# A minibinder for a Priestia isochorismatase family protein

The binder covers a broad surface of its target, an isochorismatase family protein from Priestia: the N-terminal strand, a second strand further along the chain, the neighbouring loops and helices, and the C-terminal end. All structures and binding outcomes here are computed predictions, not measurements.

Target sequence: MYKNVKIFRKNKETENHLKENKIEKVVIVGLTTPHYVSTFTRMSDNLGFETYLVSDATAAFAIKGADHAYYPAEQIHTVSLATLDNEFAKVLTTEELIKKLNLTEAIQSY

Starting binder: KILLIFADDDGNYYILEFENPATFILYLYAEILKKKDPEEVKKIIKEIVKELDKNKDDDKADEIIEKAFKKFLNQ

Predicted starting complex, target first:
């Protein structure tokens, strides 16, 4: 079986791929925690996948709110994770995820 | 099956479907975030996408991604 990396550039293509390939677990990383990370996390859970969100492999930018207050990146990140944890995903660190999914052997081979 | 999904702030999703190296790439991505601010990570992701678009060979995608992250970590 060939190792595959597939690139999907739109939510529709991603959704179709996940449904068509008997995927059970989805691990989400990337940018930004309050925007597309959140969107895809919610979508993955709504489609019925066991969804994991990696806290140390996601990040946010600082945001100026409608109240003109400045919200630091770490605050945006932490609050975004809080809105998703146990509701749409299990939020874990990279190390916790590797242990939970028993992936330690794969890492050692690199 | 386990998939690793990169989300970027342009609305793109990049799915890595591996048997073996997904955990390596996840771990490498987390190491980059610990050392860099999100703007630098965004540049790396865009470089990876550019290289993947240039090389339409899915068989080489893992190598391209791994090389890009290793290059960035050595800065």
């Amino acid at each position: 079986m060939y190792k595959n990396v597939k690139i999907f550039r739109k939510n529709k293509e991603t959704e179709n791929h996940l449904k068509e390939n008997k995927i059970e677990k989805v691990v989400i990383v990337g940018l930004t925690t309050p925007h597309y990370v959140s969107t895809f996390t919610r979508m993955s859970d709504n489609l019925g996948f066991e969804t994991y969100l990696v806290s140390d492999a996601t990040a946010a930018f600082a945001i100026k709110g409608a109240d003109h207050a400045y919200y630091p990146a770490e605050q945006i990140h932490t609050v975004s994770l809080a809105t998703l944890d146990n509701e749409f995903a299990k939020v874990l660190t990279t190390e916790e995820l590797i242990k939970k999914l028993n992936l330690t052997e794969a890492i050692q081979s690199y | 099956k386990i998939l690793l999904i990169f989300a970027d702030d342009d609305g793109n999703y990049y799915i890595l479907e591996f048997e073996n190296p997904a955990t390596f790439i996840l771990y490498l991505y987390a190491e980059i975030l610990k050392k860099k601010d999100p703007e630098e990570v965004k540049k790396i992701i865009k470089e990876i996408v550019k290289e993947l678009d240039k090389n339409k060979d899915d068989d080489k995608a893992d190598e391209i991604i791994e090389k890009a992250f290793k290059k960035f970590l050595n800065q």

The 75-residue binder has two strands followed by three helices, and at the start it cannot be placed reliably on the target. Each design makes one or two swaps in the running best. Target residues are labelled as such; all others are the binder's.

## The helices and strands facing the target

The first design combines Tyr29Phe in helix 1 with Val49Lys in helix 2, and it ranks better than the start. The binder now takes a defined position, with Phe29 against target Gly30 and Ala57 and Lys49 just grazing target Ile7. Removing a hydroxyl plausibly suits that small nonpolar patch, though neither swap is tested alone. Both carry forward.

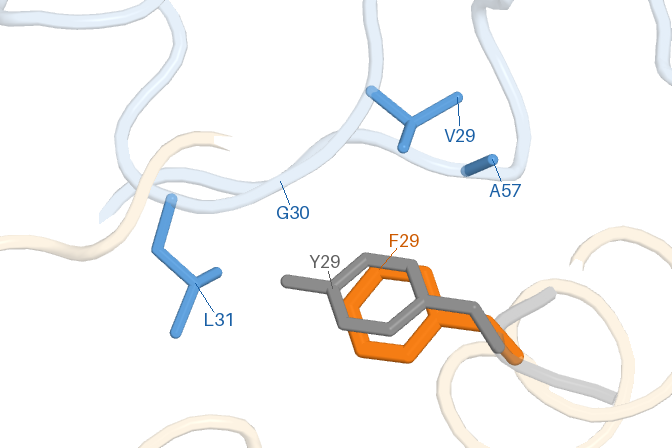
Tyr29Phe near target Gly30 and Ala57, with the old side chain gray, the new one orange and target residues blue. Only one of the repeated predictions is pictured each time, with dashes for its possible hydrogen bonds; the text counts only contacts that most of the models share.

Ile15Asn, in strand 2, ranks about level with the running best and is not kept. Both residues make a backbone hydrogen bond with target Lys6 and lie against target Phe8. Asparagine adds hydrogen bonds to target His17 and the target Lys6 backbone, which may only repay the cost of taking its amide out of water.

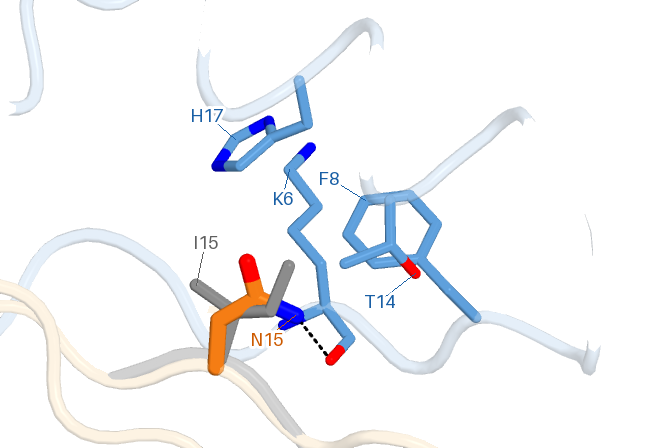
Ile15Asn beside target Lys6, Phe8 and His17.

Pairing the loop swap Asp9Gly with Ala30Tyr in helix 1 is predicted to impair binding. Asp9 had met target Leu31 and Phe61, and Ala30 target Asp56 and Thr94; the new design has no dependable placement. Glycine may loosen the loop, or tyrosine may crowd the helix, but the effects cannot be separated.

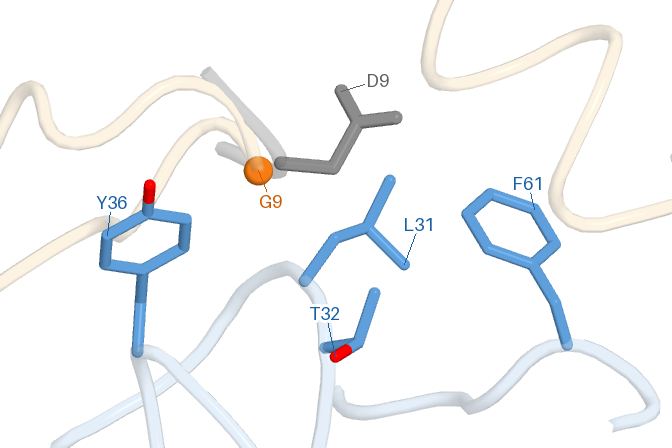
Asp9Gly with target Leu31, Tyr36 and Phe61.

Tyr13Val in strand 2 and Asp62Lys in helix 3 together leave the prediction essentially unchanged. Valine keeps the backbone bond to target Phe8 and the contact with target Phe40, but gives up tyrosine's packing and hydrogen bond with target Tyr36. Lys62 only brushes target Tyr2 and Val5. The ring seems dispensable in this pairing, and the running best stays.

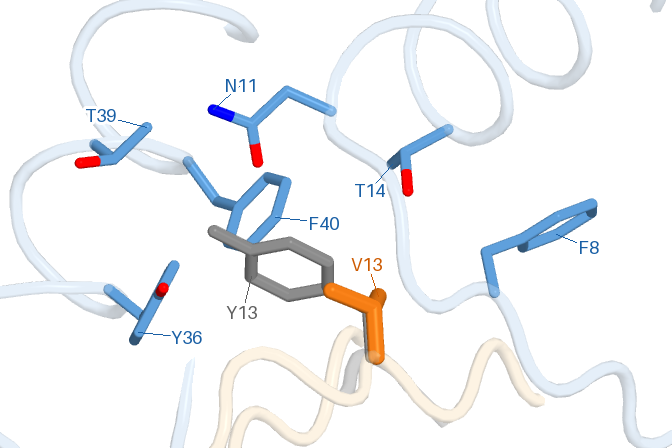
Tyr13Val among target Phe8, Tyr36 and Phe40.

With Ile5Lys in strand 1, the design ranks worse. Lysine retains the backbone bonds to target Val27 and Val29 and still rests on target Ile28 and Phe40. Since those partners are unchanged, the likely cost is a charge buried among hydrophobic groups. Lys1 also loses its backbone pairing with target Glu24 and Lys25.

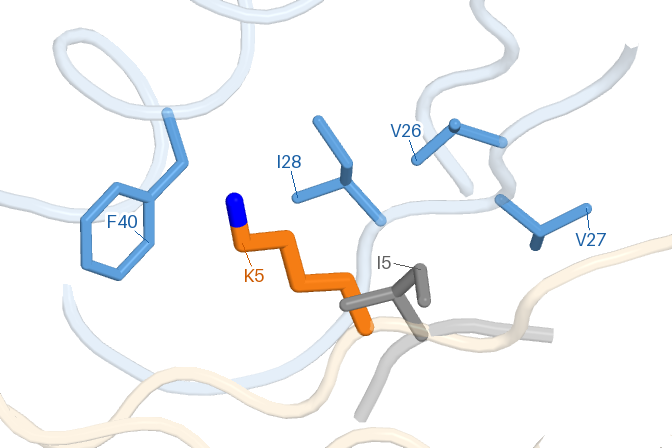
Ile5Lys next to target Val27, Ile28 and Phe40.

Ile45Arg, in helix 2, comes out far behind in the prediction. Isoleucine had covered target Leu31, whereas the arginine design finds no reliable position. A long, charged side chain is probably a poor replacement in this nonpolar contact.

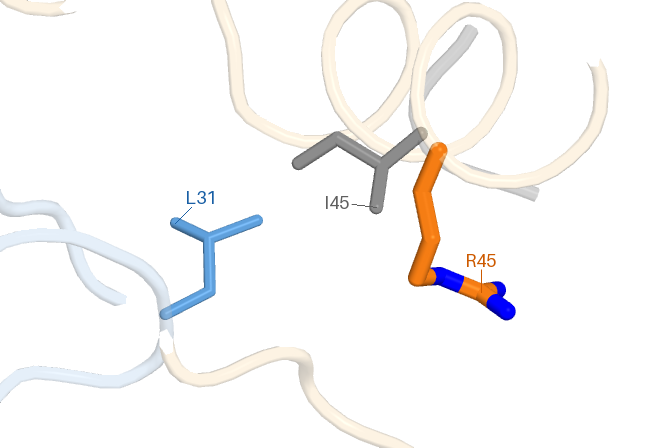
Ile45Arg and target Leu31.

Asp62Ala in helix 3 makes little difference to the ranking and is set aside. Aspartate has no lasting target partner, while alanine touches target Tyr2. That small gain, accompanied by the loss of a hydrogen bond between Asp10 and target Arg9, suggests a peripheral position.

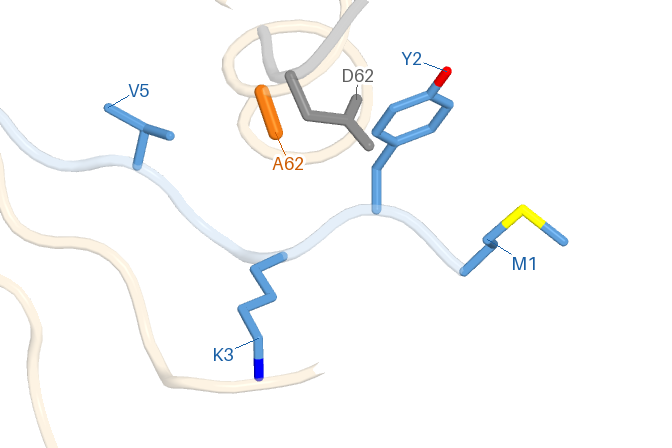
Asp62Ala near target Tyr2 and Val5.

The design with Lys34Val in helix 1 is expected to be a much weaker binder. Lysine makes only glancing contact with target Asp56, yet with valine the binder's placement becomes uncertain. So slight a contact does not explain the drop; lost charge attraction or valine's low helix propensity might contribute.

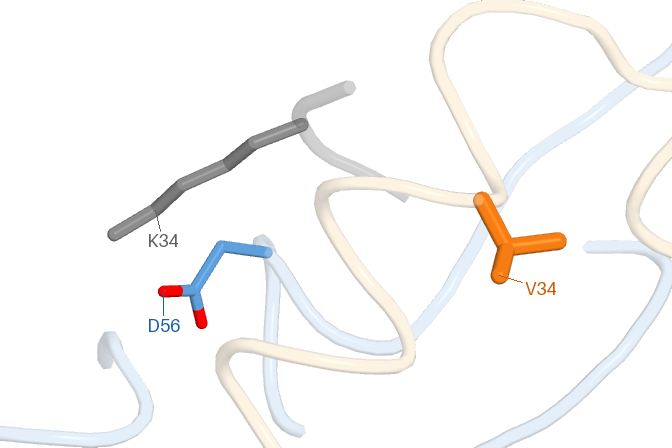
Lys34Val laid onto the earlier design's pose, beside target Asp56.

Gly11His, at the start of strand 2, is predicted to diminish binding. Glycine only skims the target, while histidine packs against target Tyr36 and hydrogen-bonds to it. However, Tyr13 loses its bond to that residue's backbone, Asp9 its bond to target Leu31, and Leu33 its contact with target Ala59. Making room for the ring may disturb more than it adds.

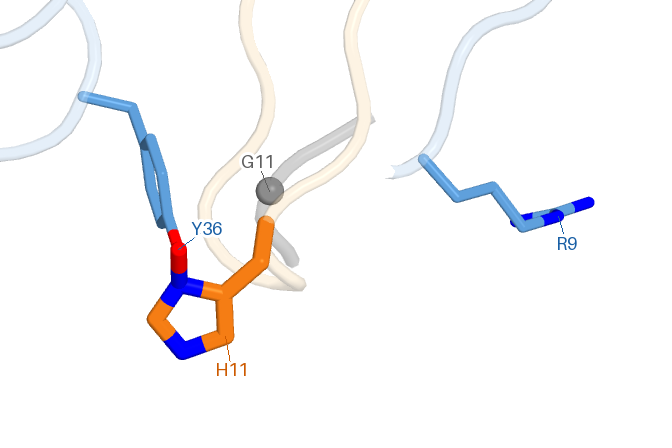
Gly11His with target Arg9 and Tyr36.

## The target's C-terminal helices and the Phe61 loop

Tyr27Leu in helix 1 ranks far better. Tyrosine hardly reached target Thr94, whereas leucine settles against target Thr94, Ile98 and Ile107. The smaller aliphatic side chain appears to fit this largely hydrophobic surface more closely than a rigid phenol ring. Elsewhere, Glu66 gains a hydrogen bond to target Tyr110 and Ile15 reaches target His17. This design becomes the running best.

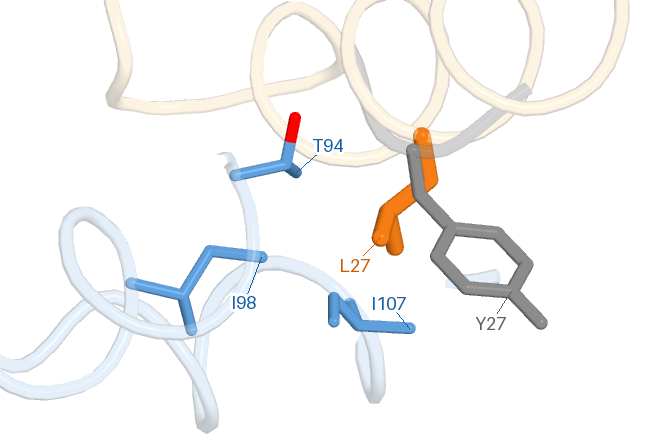
Tyr27Leu among target Thr94, Ile98 and Ile107.

Lys42Tyr in helix 2 ranks far worse. Lysine lies against target Phe61, while tyrosine moves to target Leu31, and Phe18 loses contact with target Val27. Lysine's long carbon chain and terminal charge can both suit an aromatic face, so leaving target Phe61 may account for part of the loss.

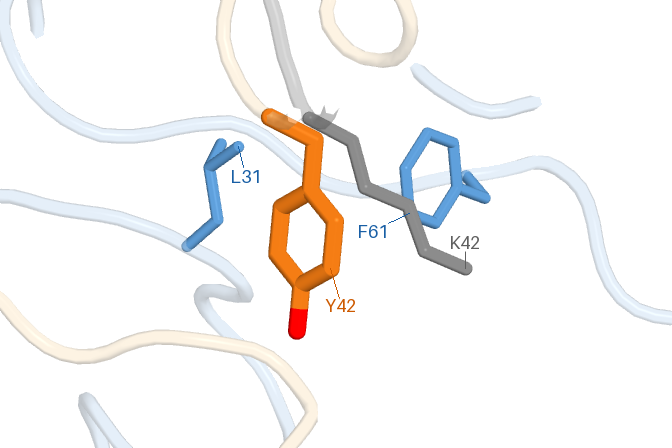
Lys42Tyr with target Leu31 and Phe61.

Two helix 1 swaps, Pro21Ala and Leu26Gln, are together predicted to impair binding greatly. Alanine preserves proline's contact with target Tyr110. Position 26 shifts from target Thr94 to target Val29, and Ala30 also parts from target Thr94. A polar amide against valine is a plausible cause, though this design alone cannot assign the blame.

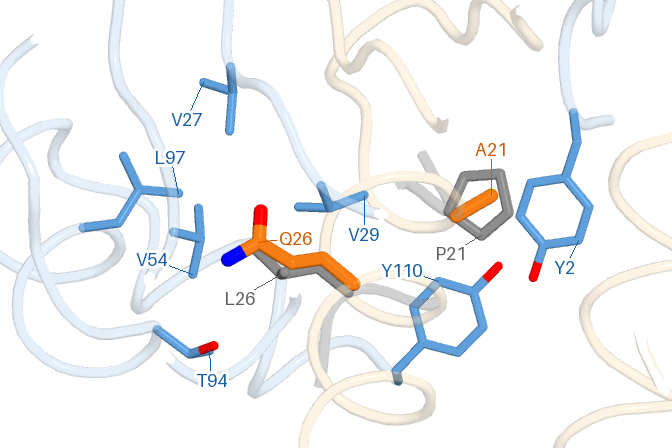
Leu26Gln and Pro21Ala with target Val29, Thr94 and Tyr110.

Glu19Pro, in the loop before helix 1, comes out ahead in the prediction and is carried forward. Glutamate just brushes target Ala106, and proline is similarly loose against target Leu103 and Ala106, while Pro21 and Thr23 lose contact with target Tyr110 and Ile98, respectively. The contacts do not explain the gain. Proline may stiffen the loop in a useful shape.

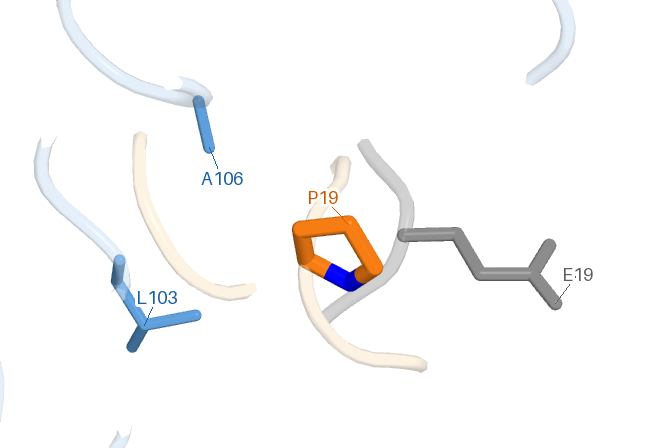
Glu19Pro near target Leu103 and Ala106.

## Along the target's N-terminal strand

Combining Asp9Ala with Ile15Asn gives no clear change in rank. Ala9 makes a backbone bond with target Leu31, which aspartate only grazes in the running best. Asn15 gives up isoleucine's contacts, including the backbone bond to target Lys6, for a light touch on target Ile7, and Tyr13 unpairs from target Phe8. New contacts along strand 1 may offset this loosening of strand 2. Neither swap is kept.

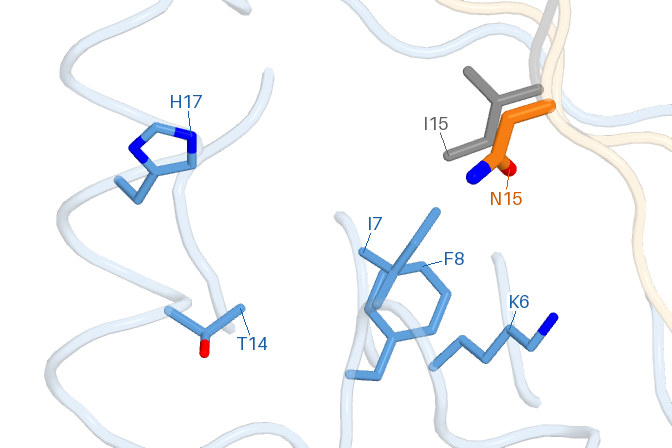
Ile15Asn alongside target Lys6, Ile7 and Phe8.

A design with Thr23Val in helix 1 and Asp53Glu in helix 2 comes out about even, leaving the running best in place. Valine, similar in shape to threonine, keeps the contact with target Ile107. Glutamate fails to maintain aspartate's salt bridge with target Arg9. Either both swaps matter little or their effects cancel.

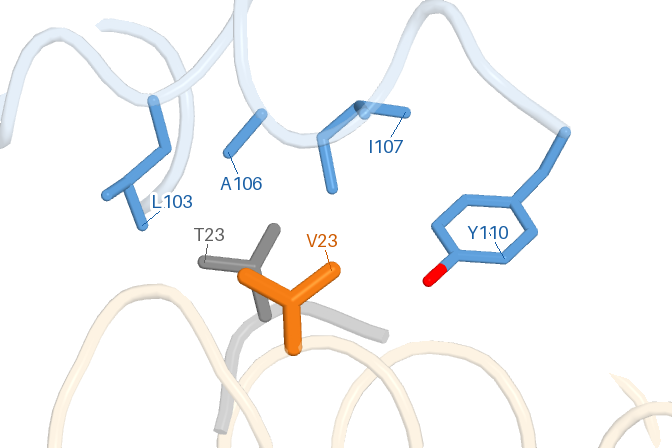
Thr23Val near target Ala106, Ile107 and Tyr110.

Asp53Glu alone also ranks about the same and is not adopted. The salt bridge to target Arg9 again disappears, which suggests that it contributes little, as is common for ion pairs exposed to water. By inference, Thr23Val is close to neutral too.

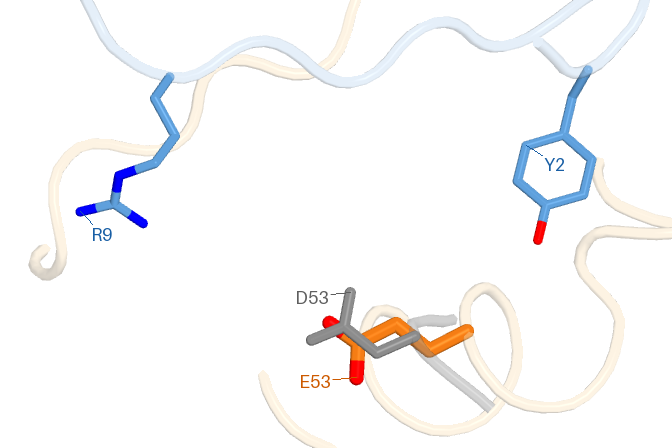
Asp53Glu with target Tyr2 and Arg9.

Ile15Asn, now alone on the current running best, leaves predicted binding about where it was. Asparagine keeps the backbone pairing with target Lys6 and the packing against target Phe8. It trades contact with target Thr14 and His17 for another hydrogen bond to the target Lys6 backbone, apparently an even exchange. Isoleucine stays.

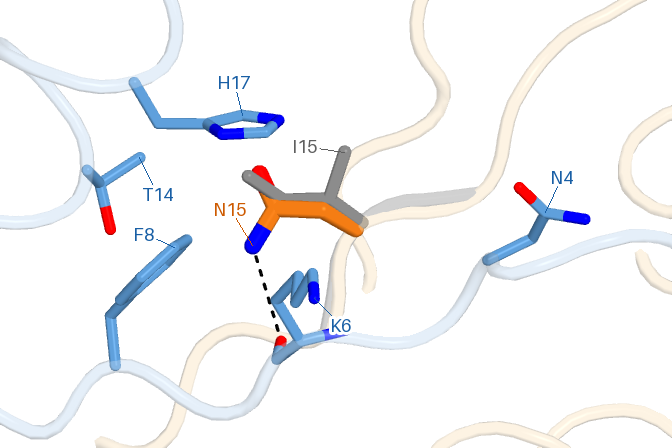
Ile15Asn among target Lys6, Phe8, Thr14 and His17.

## The patch around target Val54 and Thr94

Leu26Gln by itself is predicted to diminish binding sharply. Leucine sits against target Val54 and Thr94, and with glutamine no trustworthy arrangement emerges. The patch probably buries the amide without satisfying its hydrogen bonds. This points to Leu26Gln as enough to explain the earlier drop alongside Pro21Ala.

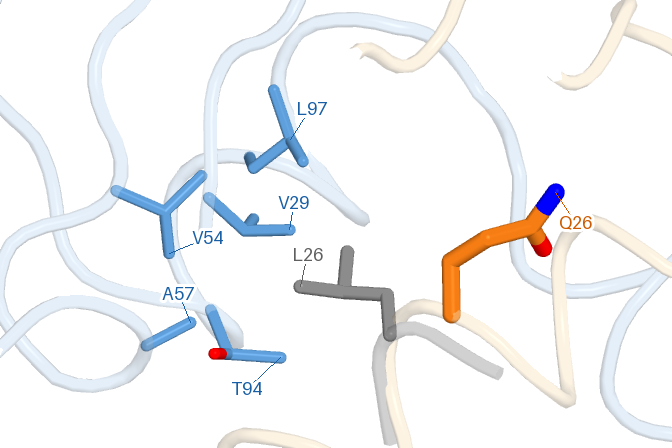
Leu26Gln with target Val29, Val54 and Thr94.

Leu26Phe ranks roughly level with the running best and is not retained. Phenylalanine keeps leucine's partners and also reaches target Val29, Ala57 and Leu97. Taken with the glutamine designs, this suggests that position 26 needs a hydrophobic side chain, with extra bulk tolerated but unrewarded.

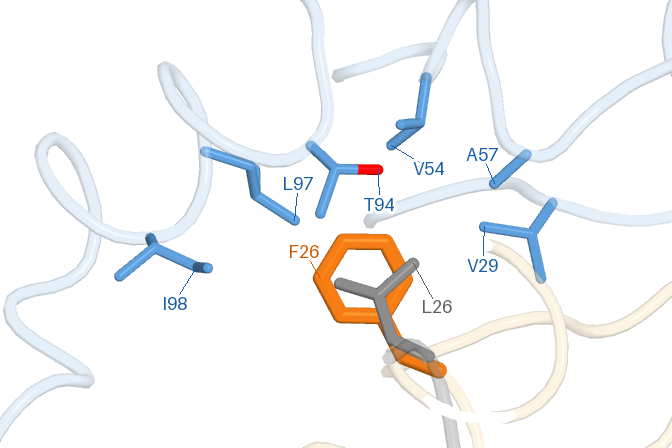
Leu26Phe with target Val29, Val54, Ala57, Thr94 and Leu97.

## The whole interface

The best design overall carries Glu19Pro, Tyr27Leu, Tyr29Phe and Val49Lys. It ranks far better than the start, and its interface is predicted with confidence.

Final binder: KILLIFADDDGNYYILEFPNPATFILLLFAEILKKKDPEEVKKIIKEIKKELDKNKDDDKADEIIEKAFKKFLNQ

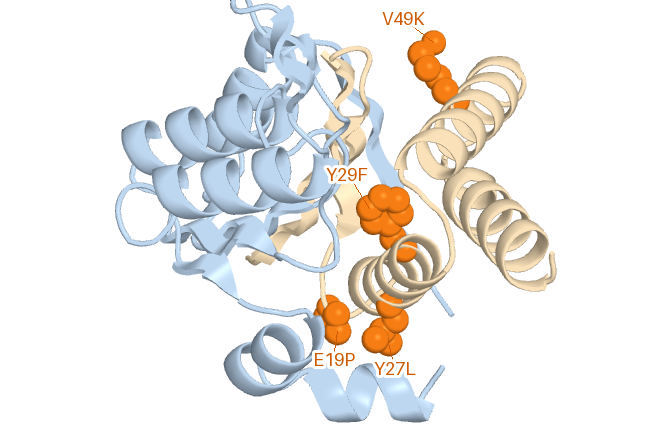
The final complex, with the target pale blue, the binder pale orange and side chains that differ from the start as orange spheres.

The predictions favor a binder that pairs its strands with the target's and packs nonpolar side chains around them. Strand 1 bonds to the target backbone from Lys25 to Leu31, with hydrophobic Ile5 against target Phe40, while strand 2 pairs with target Lys6 and Phe8. Helix 1 does best with leucine or phenylalanine at 26 and leucine at 27, facing target Val54, Thr94, Ile98 and Ile107. Phe29 covers target Gly30 and Ala57, though its benefit is seen only together with Lys49. In helix 2, the favored residues are isoleucine at 45 against target Leu31 and lysine at 42 against target Phe61. Pro19 and Lys34 are preferred despite making little contact.

Positions 13, 15, 23, 53 and 62 tolerate the swaps tried. The predictions argue against charge at 5 or 45, a polar amide at 26, tyrosine at 27 or 42, valine at 34, histidine in place of Gly11, and the combination of Gly9 with Tyr30. They reward a nonpolar side chain that fits its patch more than an added hydrogen bond or extra bulk.